Minibinder substitutions against an MntA family antitoxin

The target is the type VII toxin-antitoxin system MntA family adenylyltransferase antitoxin from Fusobacteriaceae.

Target sequence: MRENSQFISSEQVQDYIEKIIKYFSDKEKIKKIDGVYIFGSISRGELREESDIDIAVIGDFNFSDKLDFICDLENFLEKKVDLIDFNNSNLNFQAEIITNGRLIYCLDIEKNDLLEYKILAKYLVFEEDRKIVLDEIYKRGSVFNEKSGIK

Starting binder sequence: MDKVKILIKLLNLVLRFIPKNKKSTKGKIARIRAKRALRKLQKGGDNIDPEVVKKFFLNDVPEYIEEILQ

The two are predicted to dock like this:
């Protein structure tokens, strides 16, 4: 059996990225888009023909706008798109996108750097504080009757 | 999520903020500390004191950032 799980070429991946950048830079005139990340397989160089392109968008847009972005991009790229509203994502997912994804477009790089800093610093502190709180709960165990609540 | 990878990203963000004002003593100190920490992490060091991390990223750097972004 022939292995045919080929990654899409780096040249084709770059073409997708350039088209995404062009799409959102044109949408900047509507003044809703502050930044765009790619993440998942496309950001790791592991995109396949069957893979969705994972995109995270920072901006002030509603669900209808999100659906429009998906439809427009799928037509433009001729490929499935999974688009995430960054501001409505939880802290863990935001930190994942910032750390393991790639920022491909932003309106103001200094503001975006500050946003990334605030999210990542908060993420580190949240993990440390959560661990401290969980350790105290385990020490005091007698006031806590939920078996599954500590996992 | 790799804590070292997050720390490296944060340290690089600090270095992007701070060189913009050479007159700040807090900025110079923060930049020096960020560079030292980054070199230590790049050499495979992961023995970072959590209290030093908290003070640096939650106190020292935010105070400087607020100075330069206001």
């Amino acid at each position: 059996m022939r292995e045919n799980s080929q990654f899409i070429s780096s040249e084709q991946v770059q073409d997708y990225i350039e088209k995404i950048i062009k799409y959102f830079s044109d949408k900047e005139k509507i003044k809703k888009i502050d930044g765009v990340y790619i993440f998942g397989s496309i950001s790791r160089g592991e995109l396949r023909e069957e893979s969705d392109i994972d995109i995270a968008v920072i901006g002030d847009f509603n669900f209808s706008d999100k659906l429009d972005f998906i439809c427009d991009l799928e037509n433009f790229l001729e490929k499935k798109v999974d688009l995430i509203d960054f501001n409505n994502s939880n802290l863990n997912f935001q930190a994942e996108i910032i750390t393991n994804g790639r920022l491909i477009y932003c309106l103001d790089i200094e503001k975006n750097d500050l946003l990334e800093y605030k999210i990542l610093a908060k993420y580190l502190v949240f993990e440390e504080d959560r661990k401290i709180v969980l350790d105290e709960i385990y020490k005091r165990g007698s006031v806590f009757n939920e078996k599954s609540g500590i996992k | 999520m790799d804590k070292v990878k997050i720390l490296i990203k944060l340290l690089n963000l600090v270095l992007r903020f701070i060189p913009k004002n050479k007159k700040s003593t807090k900025g110079k100190i923060a930049r020096i500390r960020a560079k030292r920490a980054l070199r230590k992490l790049q050499k495979g060091g992961d023995n970072i004191d959590p209290e030093v991390v908290k003070k640096f990223f939650l106190n020292d750097v935010p105070e400087y950032i607020e100075e330069i972004l206001q």

All structures and outcomes here are predictions from a computed model, plausible but untested by experiment.

1. The first design carries K5E/K9V/R16L/F57V. In the starting binder, K5 hydrogen-bonds to target N100, K9 and R16 form salt bridges with target E116 and D113, and F57 lies against target Y117. Predicted binding is much weaker, and no reliable complex emerges. Removing positive charges opposite acidic residues is a likely cause, though no substitution is isolated.

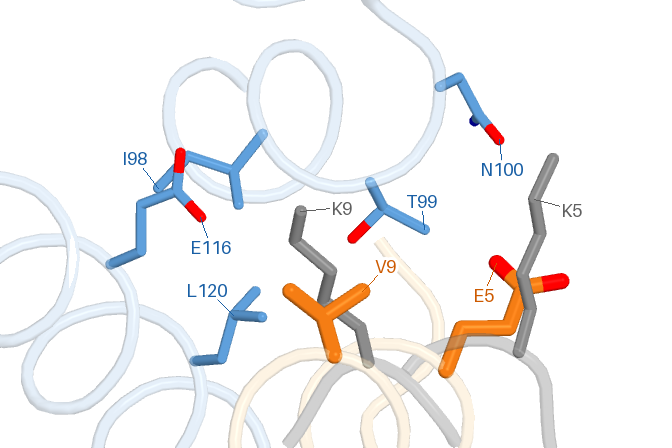
K9V and K5E on the earlier pose near target T99, N100 and E116, with old side chains gray, new ones orange and target residues blue. Each close-up shows one of several predicted models, with close polar atoms joined by dashes; some don't hold up in repeat predictions, and the text doesn't count them.

2. L10M/K55D changes a helix 1 leucine nestled among target Y117, L120, A121 and L124, and a helix 3 lysine with no lasting target contact. The pair is predicted to impair binding. M10 keeps the leucine's partners and D55 gains none, so the contacts do not explain the loss.

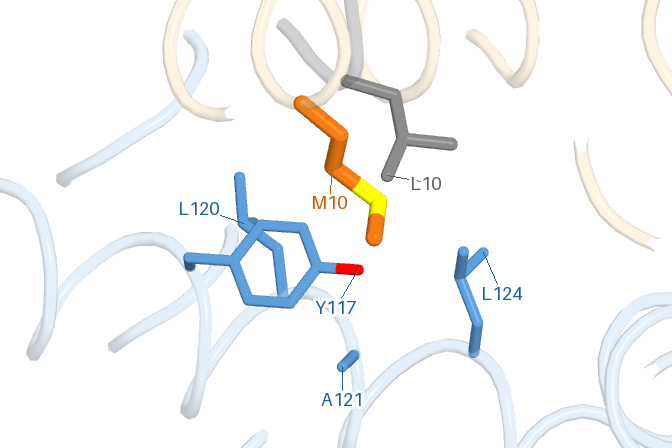
L10M beside target Y117, L120, A121 and L124, with the old binder laid onto the new pose.

3. In M1P/I6V, the original terminal methionine touches target A95, E96, T99 and Y123, and the isoleucine touches target L120 and Y123. Predicted binding is essentially unchanged, so the start remains the best design so far. P1 adds a backbone hydrogen bond to target Y123, and V6 also reaches target T99 and L124. Losses elsewhere, including binder F57's backbone hydrogen bond to target Y117, may offset these gains.

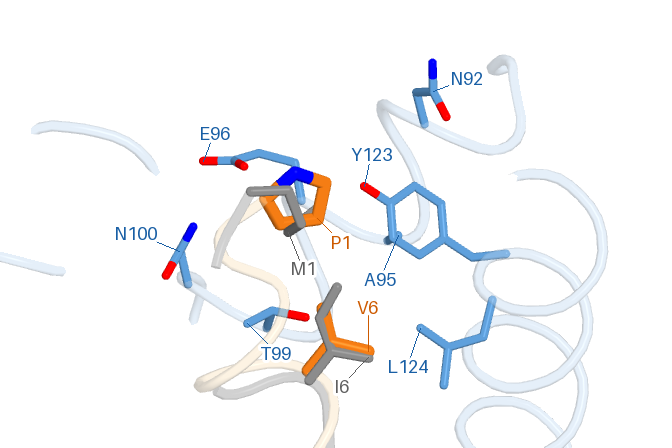
M1P and I6V with target A95, E96, T99, Y123 and L124.

4. I6R/K20M replaces the isoleucine next to target L120 and Y123, along with a loop lysine that has no steady partner on the target. This is predicted to impair binding severely. The binder finds no dependable placement, plausibly because a long, charged arginine suits this nonpolar contact poorly.

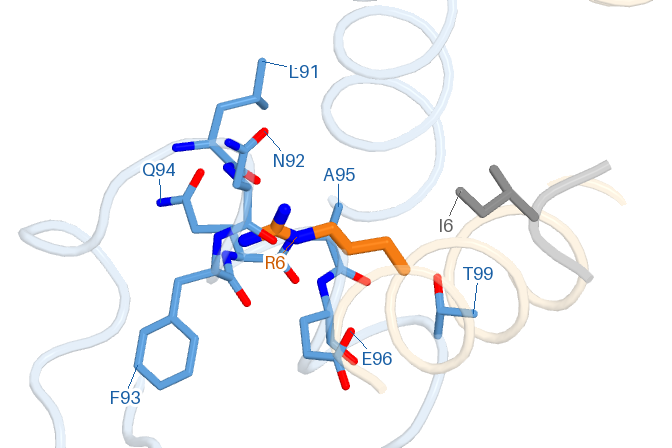
I6R on the earlier pose, near target A95, E96 and T99.

5. L10W/K54N alters the leucine between target Y117 and L124 and the helix 3 lysine paired with target D129. Predicted binding is far weaker, with no trustworthy pose. Tryptophan may be too large for the site, and asparagine cannot form the salt bridge.

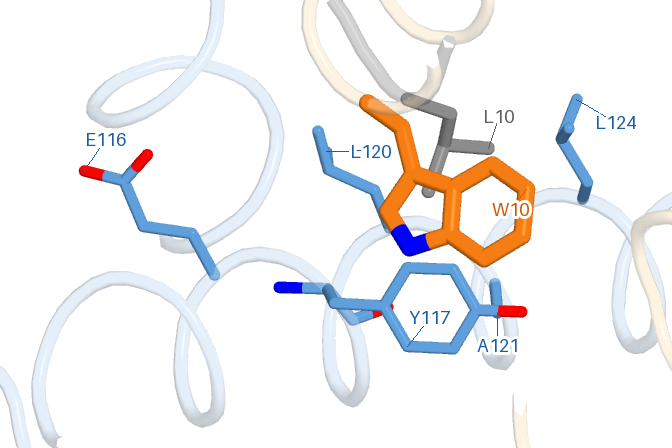
L10W overlaid on the earlier pose, among target Y117, L120, A121 and L124.

6. Both substitutions in K54L/F57G fall in helix 3, where K54 pairs with target D129 and F57 meets target Y117 through packing and a backbone hydrogen bond. The result is much weaker predicted binding and an uncertain arrangement of the chains. Glycine offers no side chain and may loosen the helix, while leucine removes a charge.

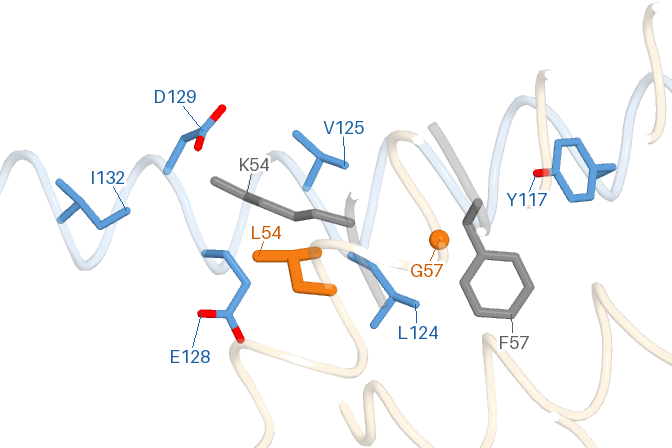
K54L and F57G on the earlier pose, with target Y117, E128 and D129.

7. L13M/K54A changes the helix 1 leucine that touches target D113, E116 and Y117, and again the lysine opposite target D129. Together they are predicted to impair binding greatly, leaving no credible complex. Since methionine is a mild replacement, the lost charge is a reasonable suspect, but position 13 may also need leucine's shape.

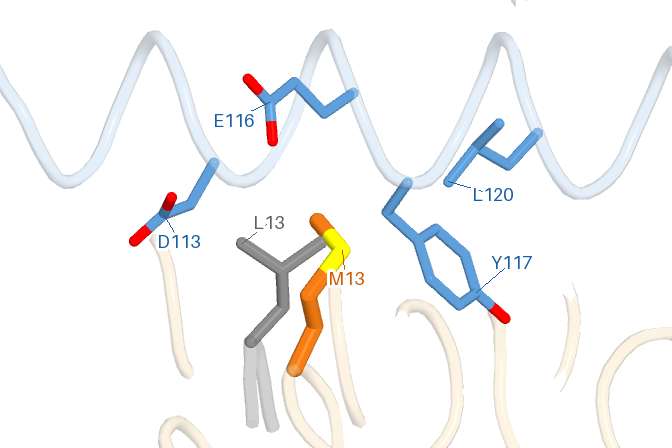
L13M beside target D113, E116, Y117 and L120.

8. L10D/V61A replaces residues that approach target Y117 from helices 1 and 3, with L10 also touching target L120, A121 and L124. Predicted binding is much weaker, and the binder's position is unresolved. Burying aspartate in a nonpolar patch is probably costly, and alanine offers the tyrosine less surface.

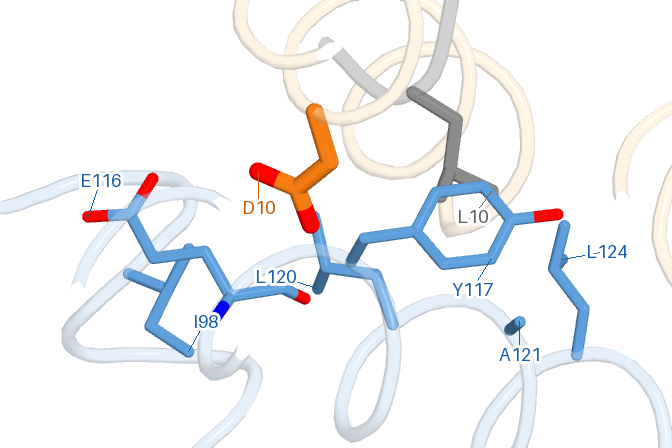
L10D laid onto the earlier pose, near target Y117, L120, A121 and L124.

9. L10F/F17Y changes the same leucine and a phenylalanine farther along helix 1 that rests on target D113, L114 and Y117. This design is predicted to impair binding. F10 retains the leucine's partners, but Y17 touches only target L114, and binder F57 loses its hydrogen bond to target Y117. The larger side chains may shift how the binder sits.

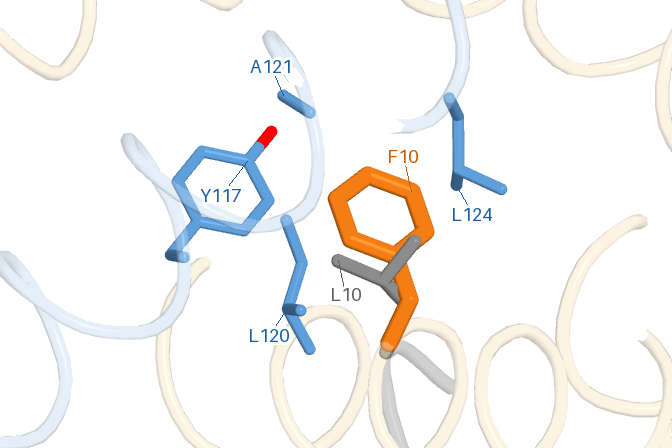
L10F among target Y117, L120, A121 and L124.

10. M1Y/F17Y acts near both ends of helix 1, where M1 covers target A95, E96, T99 and Y123, and F17 covers target D113, L114 and Y117. Predicted binding is far weaker, and no reliable contacts can be read. A rigid ring may fit less readily than methionine, although F17Y, shared with design 9, could also contribute.

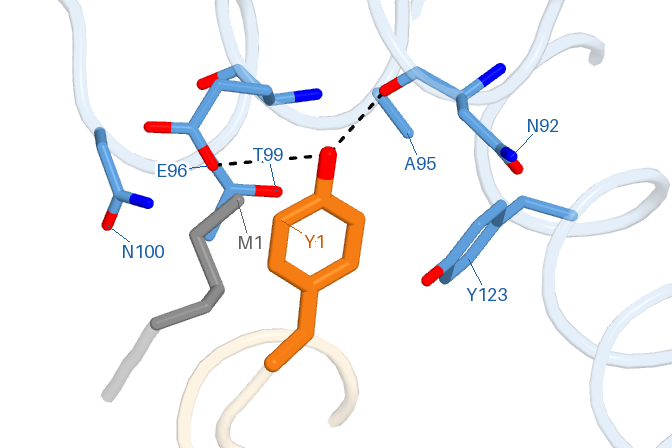
M1Y near target A95, E96, T99 and Y123.

11. In K40R/F57L/I65L/L69F, the original F57 and I65 touch target Y117 from helix 3, while K40 and L69 make no steady target contact. Predicted binding is much stronger, and this becomes the best design so far. L57 and L65 preserve the Y117 contacts, and neither R40 nor F69 steadily engages the target. Binder L58 gains target A121, while binder K3 loses its salt bridge to target E128. Helix 3 may sit more comfortably, but these modest changes do not explain so large a gain.

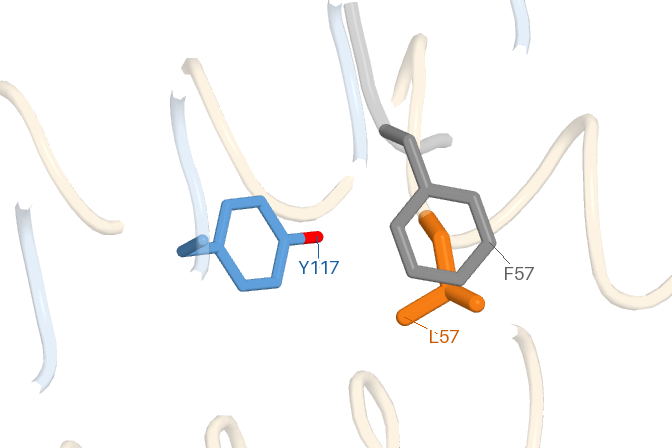
F57L beside target Y117.

12. Built on design 11, L13Y/V61Y replaces residues that both touch target Y117, with L13 also meeting target D113 and E116. The substitutions are predicted to impair binding sharply. No convincing complex forms, perhaps because the added rings crowd the target tyrosine.

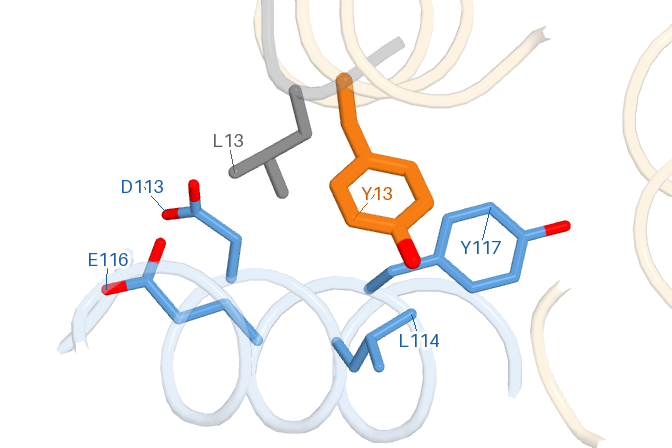
L13Y with target D113, L114, E116 and Y117.

13. Next comes I6W/K54Y. In the best design so far, I6 contacts target T99, L120, Y123 and L124, while K54 touches target L124 and pairs with target E128. Predicted binding is much weaker, with no settled pose. Tryptophan probably overfills a site that accepts isoleucine or valine, and tyrosine gives up the salt bridge.

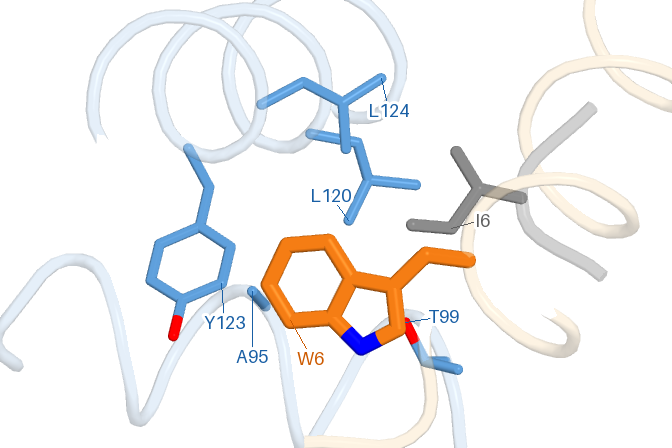
I6W among target T99, L120, Y123 and L124.

14. L13R/R16H changes the leucine against target D113, E116 and Y117, and the arginine that touches target I109 and pairs with target D113. A large loss in predicted binding follows. R13 forms salt bridges with target D113 and E116 but leaves Y117, and binder K9 loses its own bridge to E116. H16 holds target D113 with a hydrogen bond in place of a salt bridge. The new charge pairs seem merely to replace existing ones, at the cost of nonpolar packing.

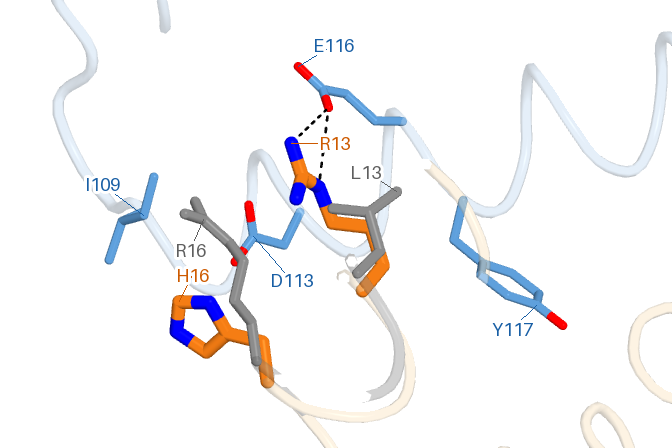
L13R and R16H with target I109, D113, E116 and Y117.

15. K5H/L57I alters the lysine that touches target T99 and hydrogen-bonds to N100, and the leucine against target Y117. The pair is predicted to impair binding strongly. H5 keeps T99 but loses the hydrogen bond, and I57 only grazes Y117. Histidine may lack the reach, and isoleucine's branching near the backbone may suit this helical site poorly.

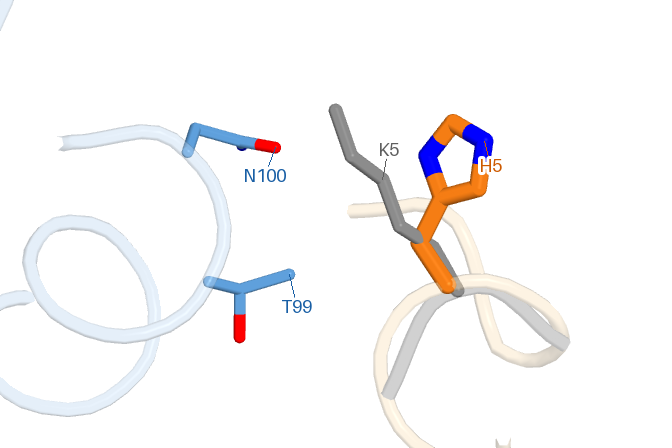
K5H beside target T99 and N100.

16. F17V/P62L replaces the ring lying on target D113, L114 and Y117, and a helix 3 proline with no stable target contact. Predicted binding is stronger, and both substitutions are carried forward. V17 touches only target D113, while L62 now reaches target Y117. Removing proline may steady the helix as well as add packing, though the two substitutions cannot be credited separately.

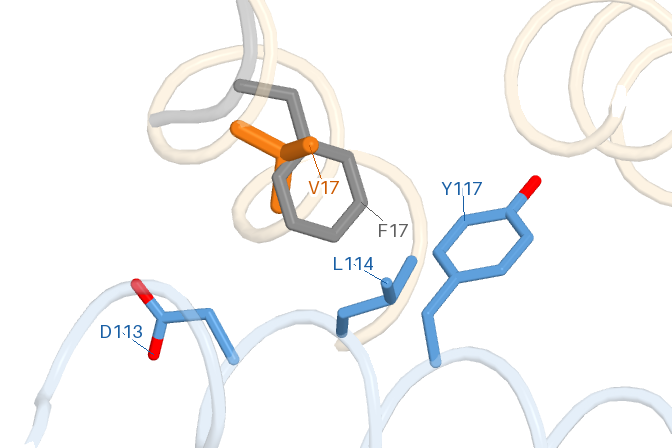
F17V near target D113, L114 and Y117.

17. L10M/V14T is made on design 16, where L10 touches target Y117 and L120, and V14 touches target Y117. It is predicted to improve binding and is kept. M10 extends to target A121 and L124 as well, while T14 only brushes Y117. Flexible methionine may recover packing that leucine lacks in this background. In design 2, which also carries K55D, it replaces a leucine that already makes those contacts.

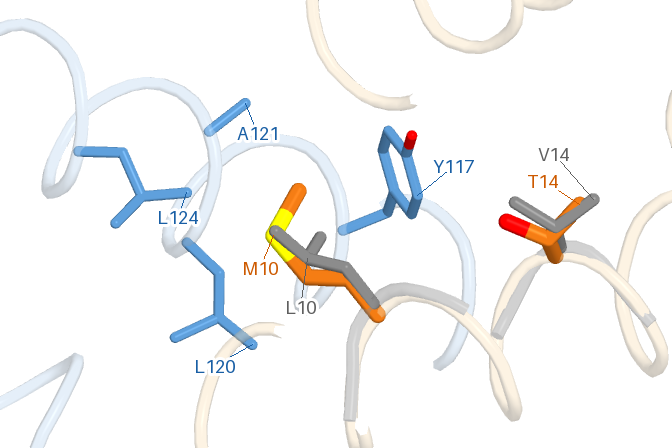
L10M and V14T with target Y117, L120, A121 and L124.

Design 17 is the best overall. It carries L10M/V14T/F17V/K40R/F57L/P62L/I65L/L69F, with a confidently modelled interface and much stronger predicted binding than the start.

Final binder sequence: MDKVKILIKMLNLTLRVIPKNKKSTKGKIARIRAKRALRRLQKGGDNIDPEVVKKFLLNDVLEYLEEIFQ

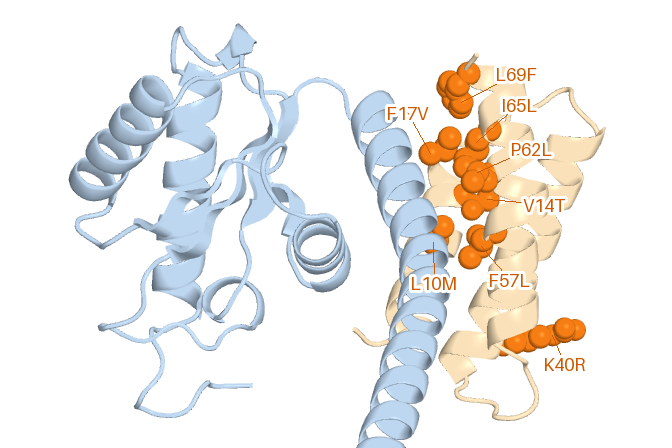
The whole final complex, with the target pale blue, the binder pale orange and side chains that differ from the start as orange spheres.

The predictions favor medium-sized nonpolar side chains against target Y117, L120, A121, Y123 and L124. Binder I6, M10 and L13 supply them from helix 1. From helix 3, L57, V61, L62 and L65 gather around target Y117, and L58 meets target A121. At the edges, binder M1 covers target A95, E96, T99 and Y123, and binder F69 reaches target L114. Position 17 can do without a ring, at least alongside L62.

Around this patch, the predictions favor long, positively charged binder residues: K5 for target N100, K9 for E116, R16 for D113 and K54 for E128. They disfavor designs that remove those charges, put charged or aromatic residues at binder positions 6, 10 or 13, or use glycine, valine or isoleucine at 57. Because every design combines substitutions, each single-position preference remains an inference.